PqqD family protein (Candidatus Altarchaeota): nanobody design notes

The target was a PqqD family protein from Candidatus Altarchaeota; the sequence used may be one domain of it.

Target sequence: MICPKAKGINKKSTGFKPVLVNDNEKAFIVDPKVFIVWSLCNGKNTIDDIRHKLEHKLGLGKKERIDVNILDVLSSLERIGLIEDQKLPAAT

Starting nanobody, the first template, numbered sequentially along the chain: QVQLVESGGGLVQAGGSLRLSCAASRRTFDDYVMAWFRQAPGKEREFVAKIGGYRSYTTYGDSVKGRFTISRDKGKNTVYLQMDSLKPEDTAVYYCAARSLLFFGDNADYFAYWGQGTQVTVSS

Computed backbone of the complex, before any changes:
Amino acid sequence: MICPKAKGINKKSTGFKPVLVNDNEKAFIVDPKVFIVWSLCNGKNTIDDIRHKLEHKLGLGKKERIDVNILDVLSSLERIGLIEDQKLPAAT
Amino acid sequence: QVQLVESGGGLVQAGGSLRLSCAASRRTFDDYVMAWFRQAPGKEREFVAKIGGYRSYTTYGDSVKGRFTISRDKGKNTVYLQMDSLKPEDTAVYYCAARSLLFFGDNADYFAYWGQGTQVTVSS
């Protein structure tokens, strides 16, 4: 069971978009939905837990492509050093 | 700036296959989500497929799932769309597009970079 764990910190900004800073002190402005996914990466939520919590928080009615979009976001966060290296599922 | 150039379009009979290519400027694929959209005359642009930047996760539109395959070659900085079992309803201009890793989803508005398109015509 894969339970993603966030790295980095959230820095408050004066704009509307969240700012995350990785452990190499690089800052990224992220989409609010990306921020929510990152904030759910506590090492205890499975990818399915993250999907359910995101859907609930945003009121998303259809889950088509939501799982793949969450994997894409997790892969992107991994790329930029905002989650710990994970054994994410292989792309098929 | 990312520059995208599509190729591979053409005329094909229903049931046939085509492979589209999208060449991107250097240093694009690990740092961008790449996608194909299409637009038929009189219709809005429709999501076809996307491939993630880093681990290459793929998503397909419902109308093409099982028939189309998106892939990429990082060494050539190129994205492909293999289109099998083509139908007249697949007739459209096909666009390659790119968006930042930092957006969520497959809405066309999230894509900042677009190619000029390649025509695909499927005759019955």

All structures here were modelled, and whether each swap helped or hurt binding was likewise predicted by computation, not confirmed by measurement.

D30I with R99W was predicted to be a large loss for binding, so the starting nanobody stayed the template. In the template, the binder's D30, in CDR1, only brushed the target's R79, while its R99, in CDR3, formed a salt bridge with D72 on a target helix. The model gave no trustworthy placement for the new side chains, so their contacts can't be read. One likely factor is that tryptophan has no charge to pair with acidic D72, but the two swaps were made together and their effects can't be separated.

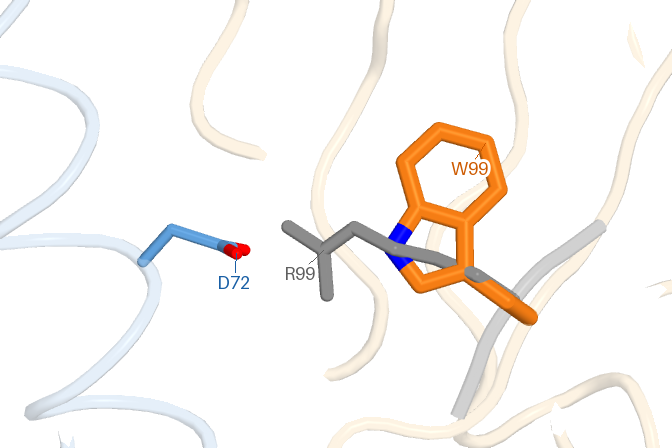
Close-up of R99W laid onto the earlier design's pose, with the old side chain in gray, the new one in orange and the target's D72 in blue. Each close-up shows one of several predicted models, with close polar atoms joined by dashes; the description keeps to bonds found in a majority of the models.

Entry — L102V, binder against the target: a predicted improvement on the template, plain in size, and the swap was carried forward. Residue 102 is in CDR3. As leucine it packed against the target's F28, on a strand, and V30, in the loop that follows, and its backbone hydrogen-bonded with the backbone of the target's D31. Valine kept every one of those contacts. It is a smaller side chain but still a greasy one, which suits F28 and V30. Why it should do better than leucine, the contacts don't show.

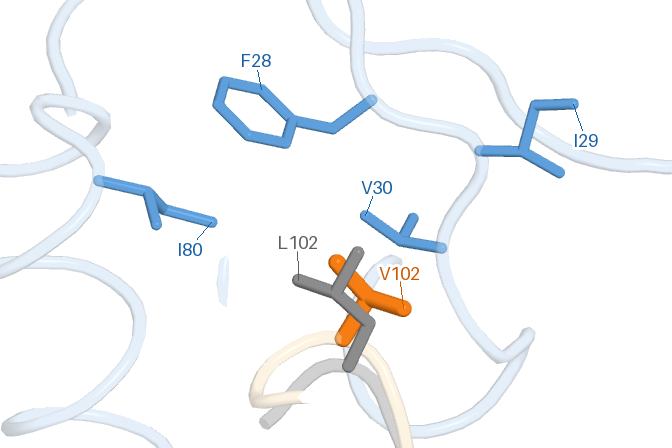
Close-up of L102V with the target's F28, I29, V30 and I80.

The next design carried L101M and G105R, and was predicted to fall far short of the template in binding the target. Neither swap was kept. Both positions are in CDR3. The binder's L101 had packed on S76 and R79, along a target helix, and G105 had made only a glancing contact with N69. No reliable placement came out for the new residues. Arginine is large and charged where glycine has no side chain at all, so crowding may have played a part, though methionine's share of the loss is unknown.

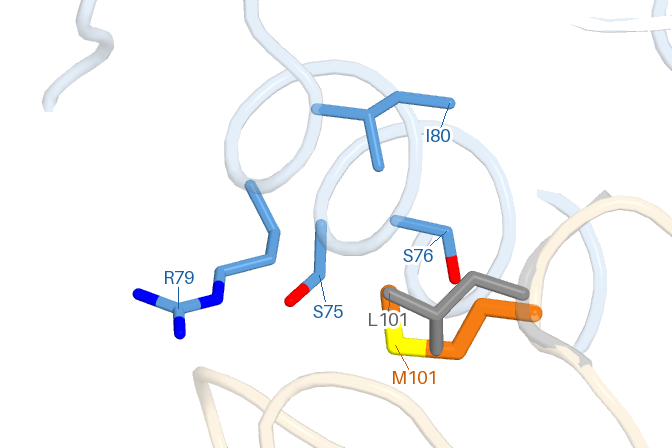
Close-up of L101M laid onto the earlier design's pose, with the target's S75, S76, R79 and I80.

V33I with F104D was predicted to be a large loss for binding, and the template was left unchanged. V33, in CDR1, had lightly touched the target's D72. F104, in CDR3, had much more to lose: its ring packed among the target's D31, K33, L54, N69 and V73. The modelled interface was too uncertain to show what replaced those contacts. Aspartate is small and charged, a poor stand-in for an aromatic ring beside L54 and V73, and that probably hurt. V33I was a milder change, but it wasn't tested alone.

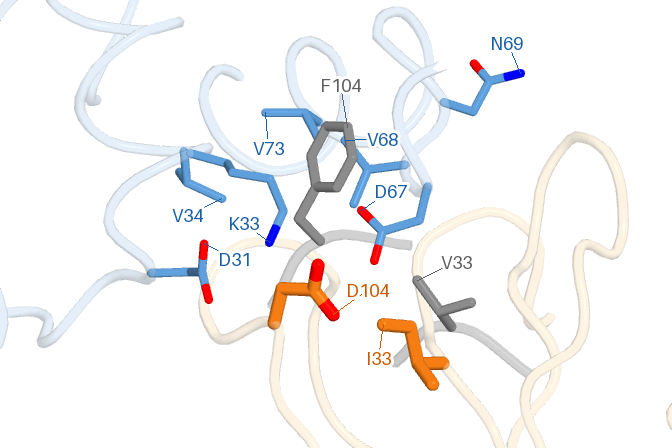
Close-up of F104D and V33I with the target's D31, K33, V34, D67, V68, N69 and V73.

Entry — G52L and Y110L, binder against the target: a predicted improvement on the template, again plain in size, and both swaps were carried forward. G52, in CDR2, had just grazed the target's D72; L52 packed against it. Y110, at the far end of CDR3, had barely met the target's D31, and L110 made no lasting contact. There were costs elsewhere: R55 lost a hydrogen bond from its backbone to S75, and R99 lost its salt bridge with D72. The added contact from L52 may have helped outweigh them, but the pair was never split.

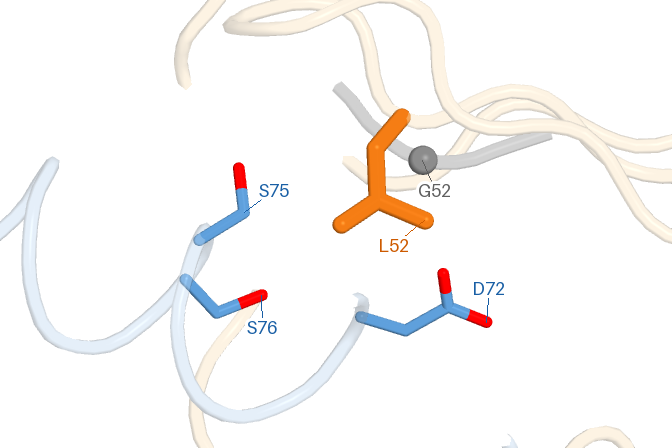
Close-up of G52L with the target's D72, S75 and S76.

The next design carried L101I alone, and was predicted to bind the target less well than the template, which therefore stayed in place. This CDR3 side chain packed on the target's S76 and R79 before the swap and after it. Isoleucine is as greasy as leucine and the same size, but it branches closer to the backbone. The fit at this spot may therefore depend on shape as well as greasiness, though the listed contacts don't show a difference.

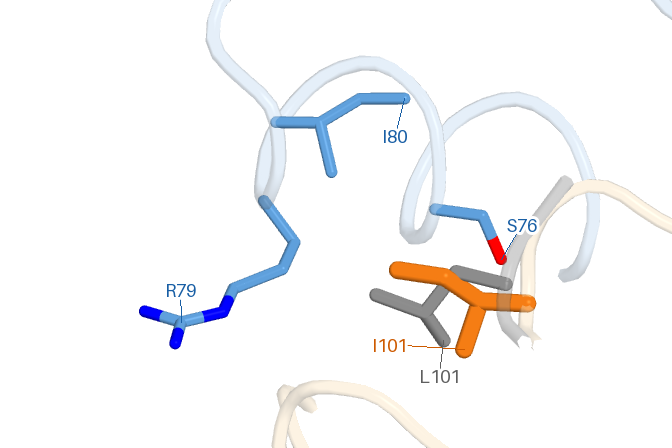
Close-up of L101I with the target's S76, R79 and I80.

L52K with Y54D was predicted to be a loss for binding, and neither swap was kept. Both residues are in CDR2. L52 had packed on the target's D72, and the ring of Y54 had lain against E78 and R79 on the same stretch of helix. In the new model the binder sat differently on the target, and neither K52 nor D54 held a steady contact. Lysine could in principle have paired with D72, but it didn't here. Aspartate gave up the aromatic surface of tyrosine, a plausible part of the loss.

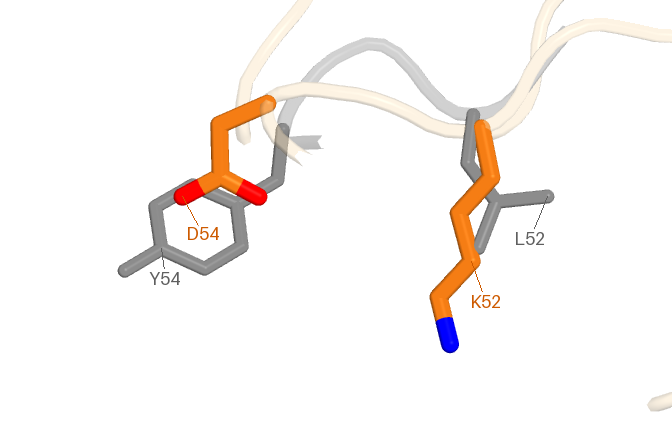
Close-up of Y54D and L52K, with the old binder laid onto the new pose; no target residue is close enough to be drawn.

Entry — D31E and L52I, binder against the target: a large predicted regression from the template, which was retained. The binder's own D31, in CDR1 (not to be confused with the target's D31), had formed a salt bridge with the target's R79, and L52 had packed on D72. Glutamate keeps the negative charge and isoleucine keeps the greasy character, yet both contacts disappeared and the binder shifted to another pose. Glutamate's extra length may have upset the pairing with R79, but the result doesn't say which swap mattered more.

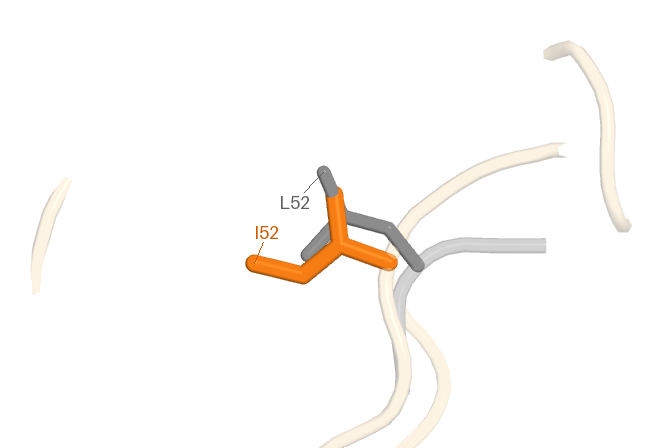
Close-up of L52I, with the old binder laid onto the new pose; no target residue is close enough to be drawn.

The next design carried L101F and F104I, two CDR3 swaps, and was predicted to bind the target far less well than the template. Neither was carried forward. L101 had packed on S76 and R79, and F104 on the target's D31, K33, V34, L54, V68 and V73. The model offered no dependable view of the new contacts. Isoleucine is greasy but smaller than phenylalanine, so it may have filled the space around V34, L54, V68 and V73 less fully. What the bulkier F101 contributed can't be told apart from that.

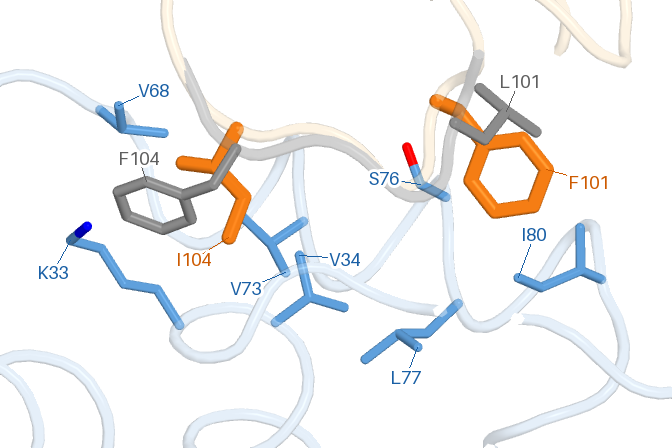
Close-up of F104I and L101F laid onto the earlier design's pose, with the target's K33, V34, V68, V73, S76, L77 and I80.

Y57F was predicted to be a large loss for binding, and the template kept its tyrosine. Y57, in CDR2, packed on the target's L71, S75, P89 and A91, and its side chain hydrogen-bonded to the backbone of P89. Phenylalanine kept all of that packing and added L88 and A90, while L52 gained a contact with S75. What went missing was the hydrogen bond, because phenylalanine has no hydroxyl. As this was a lone swap, the loss belongs to position 57, and the missing bond is the likeliest reason.

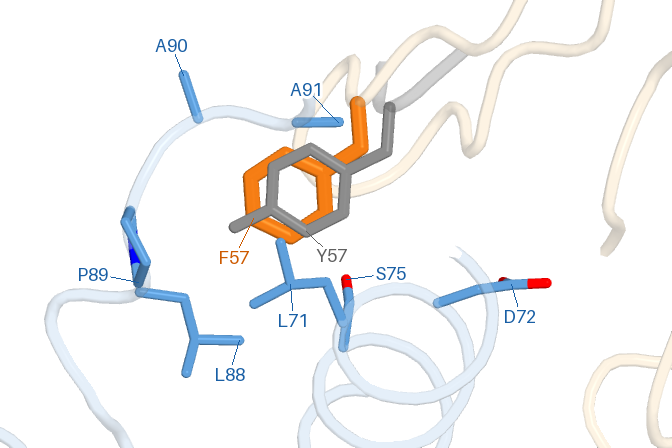
Close-up of Y57F with the target's L71, D72, S75, L88, P89, A90 and A91.

Entry — Y57E, binder against the target: a large predicted regression from the template, and the swap was dropped. This too was a single change. The tyrosine's packing and its hydrogen bond to P89 both vanished, E57 held no steady contact, and the binder moved to a different pose. Glutamate carries a charge and has no ring, which suits a surface of L71, P89 and A91 poorly.

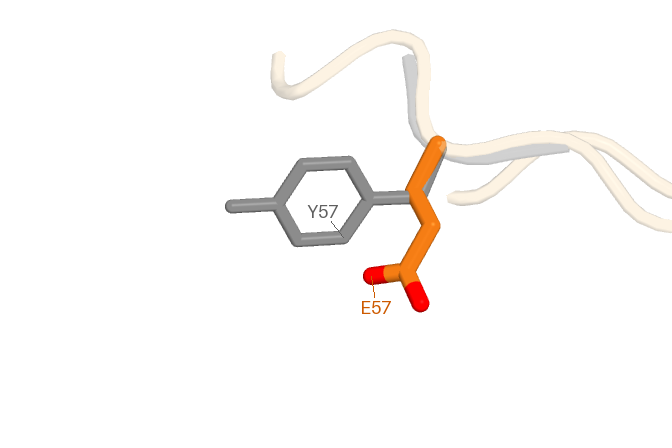
Close-up of Y57E, with the old binder laid onto the new pose; no target residue is close enough to be drawn.

The next design carried Y54D and L101M, and was predicted to bind the target less well than the template, which was kept. Y54 had packed on the target's E78 and R79, and L101 on S76 and R79, so both swaps fell on side chains that touched R79. Neither D54 nor M101 kept a lasting contact, and the binder took up another pose. Losing the tyrosine ring probably weakened the hold on this helix, but the design doesn't separate that from the effect of methionine.

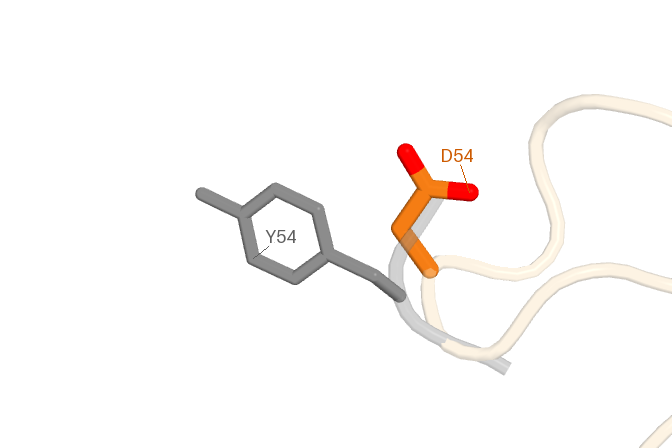
Close-up of Y54D, with the old binder laid onto the new pose; no target residue is close enough to be drawn.

L52Y with L101S was predicted to be a large loss for binding, and neither swap went forward. L52 had packed on the target's D72 and L101 on S76 and R79. Afterward the binder sat elsewhere on the target, with no steady contact from Y52 or S101. Serine is small and polar, so it offers little of the greasy surface that leucine did. Tyrosine's part in the loss is unclear.

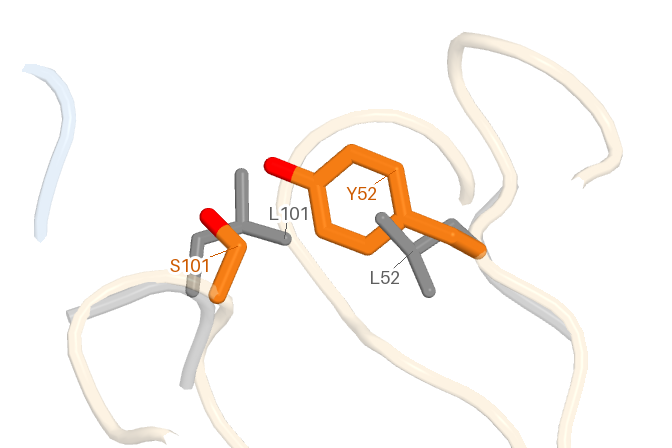
Close-up of L101S and L52Y, with the old binder laid onto the new pose; no target residue is close enough to be drawn.

Entry — G53V and F103E, binder against the target: a predicted improvement on the template, plain in size, and both swaps were carried forward. Residue 53, in CDR2, had no steady target contact as glycine or as valine. F103, in CDR3, had barely met the target's D31 and V34; E103 sat close to D31, a residue of like charge, which would normally count against it. Elsewhere, Y57 gained packing on D72. The contacts don't clearly explain the gain, and neither swap can be given the credit.

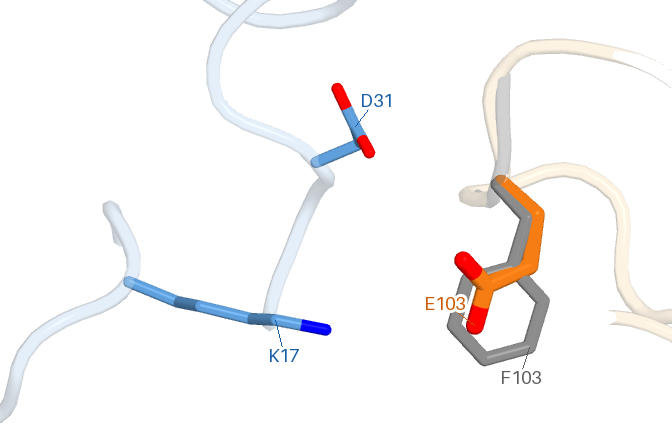
Close-up of F103E with the target's K17 and D31.

The next design carried R55W and V102H, and was predicted to fall far short of the template in binding the target. Neither was kept. R55, in CDR2, had packed on S75 and L88, formed a salt bridge with E78, and used its side chain to hydrogen-bond to the backbone of Q86 and L88. V102 had packed on F28, I29 and V30, with its backbone bonded to that of the target's D31. The new contacts couldn't be modelled with confidence. Tryptophan has no positive charge for E78, a likely cost, but histidine may have added to the loss.

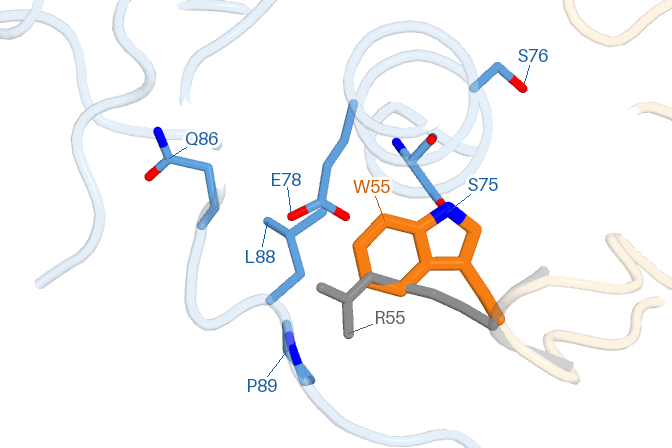
Close-up of R55W laid onto the earlier design's pose, with the target's S75, S76, E78, Q86, L88 and P89.

L52R with L101S was predicted to be a large loss for binding, and the template stood. By this point L52 packed on the target's D72 and S75, and L101 on S76, R79 and I80. No firm placement emerged for either new residue. Arginine might have been expected to pair with D72, but the model gave no confident sign of it. Replacing greasy L101 with small, polar serine probably cost packing, though the two effects remain tangled.

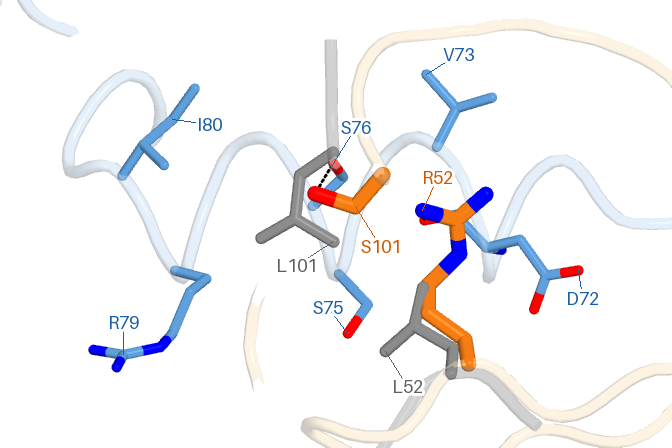
Close-up of L52R and L101S with the target's D72, V73, S75, S76, R79 and I80.

The best design overall was therefore the one carrying L102V, G52L, Y110L, G53V and F103E. It was predicted to bind far better than the starting nanobody, and the model was confident of its interface. In that interface K50, never swapped, formed a salt bridge with D72, where the start had shown a hydrogen bond to N69.

Final sequence: QVQLVESGGGLVQAGGSLRLSCAASRRTFDDYVMAWFRQAPGKEREFVAKILVYRSYTTYGDSVKGRFTISRDKGKNTVYLQMDSLKPEDTAVYYCAARSLVEFGDNADLFAYWGQGTQVTVSS

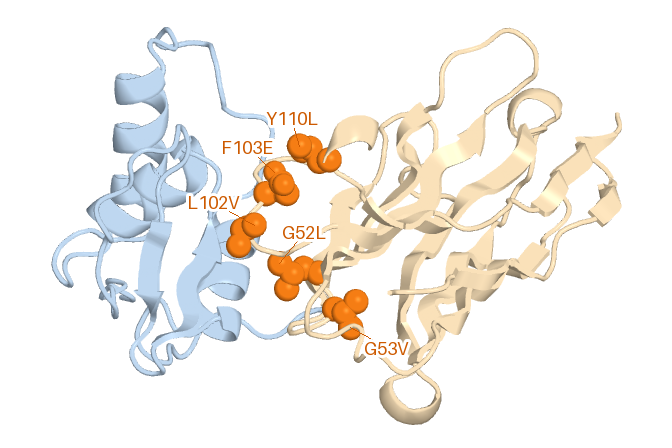
The whole final complex, with the target in pale blue, the binder in pale orange and the side chains that differ from the start as orange spheres.

What this target wants from a binder, as far as the predictions go, is a set of greasy and aromatic side chains with a few well-placed charges among them. The clearest case is position 57, where two single swaps both failed badly. The predictions favor tyrosine there, whose ring packs near L71, S75 and A91 and whose side chain bonds to the backbone of P89. Packing without the bond wasn't enough, and a charged side chain did no better.

In CDR3, position 101 favored leucine against S76, R79 and I80. Isoleucine alone was worse, and methionine, phenylalanine and serine appeared only in losing pairs. Position 102 favored a small greasy residue beside F28, I29 and V30: valine beat leucine on its own, while histidine lost alongside another swap. Position 104 appears to want a large aromatic ring among V34, L54, V68 and V73, since aspartate and isoleucine both lost, each with a partner.

In CDR2, leucine at 52 arrived in a winning pair, and lysine, isoleucine, tyrosine and arginine all sat in losing ones, so leucine is the safer choice, even with acidic D72 nearby. Tyrosine at 54 is favored over aspartate, and arginine at 55, facing E78, over tryptophan, again on paired evidence. The binder's D31 is best left to pair with R79, as even glutamate came with a large loss. The salt bridge from R99 to D72 looks less essential, because a better design lacked it. The gains that came with Y110L, G53V and F103E are worth keeping but not worth turning into rules, least of all the glutamate beside the target's D31.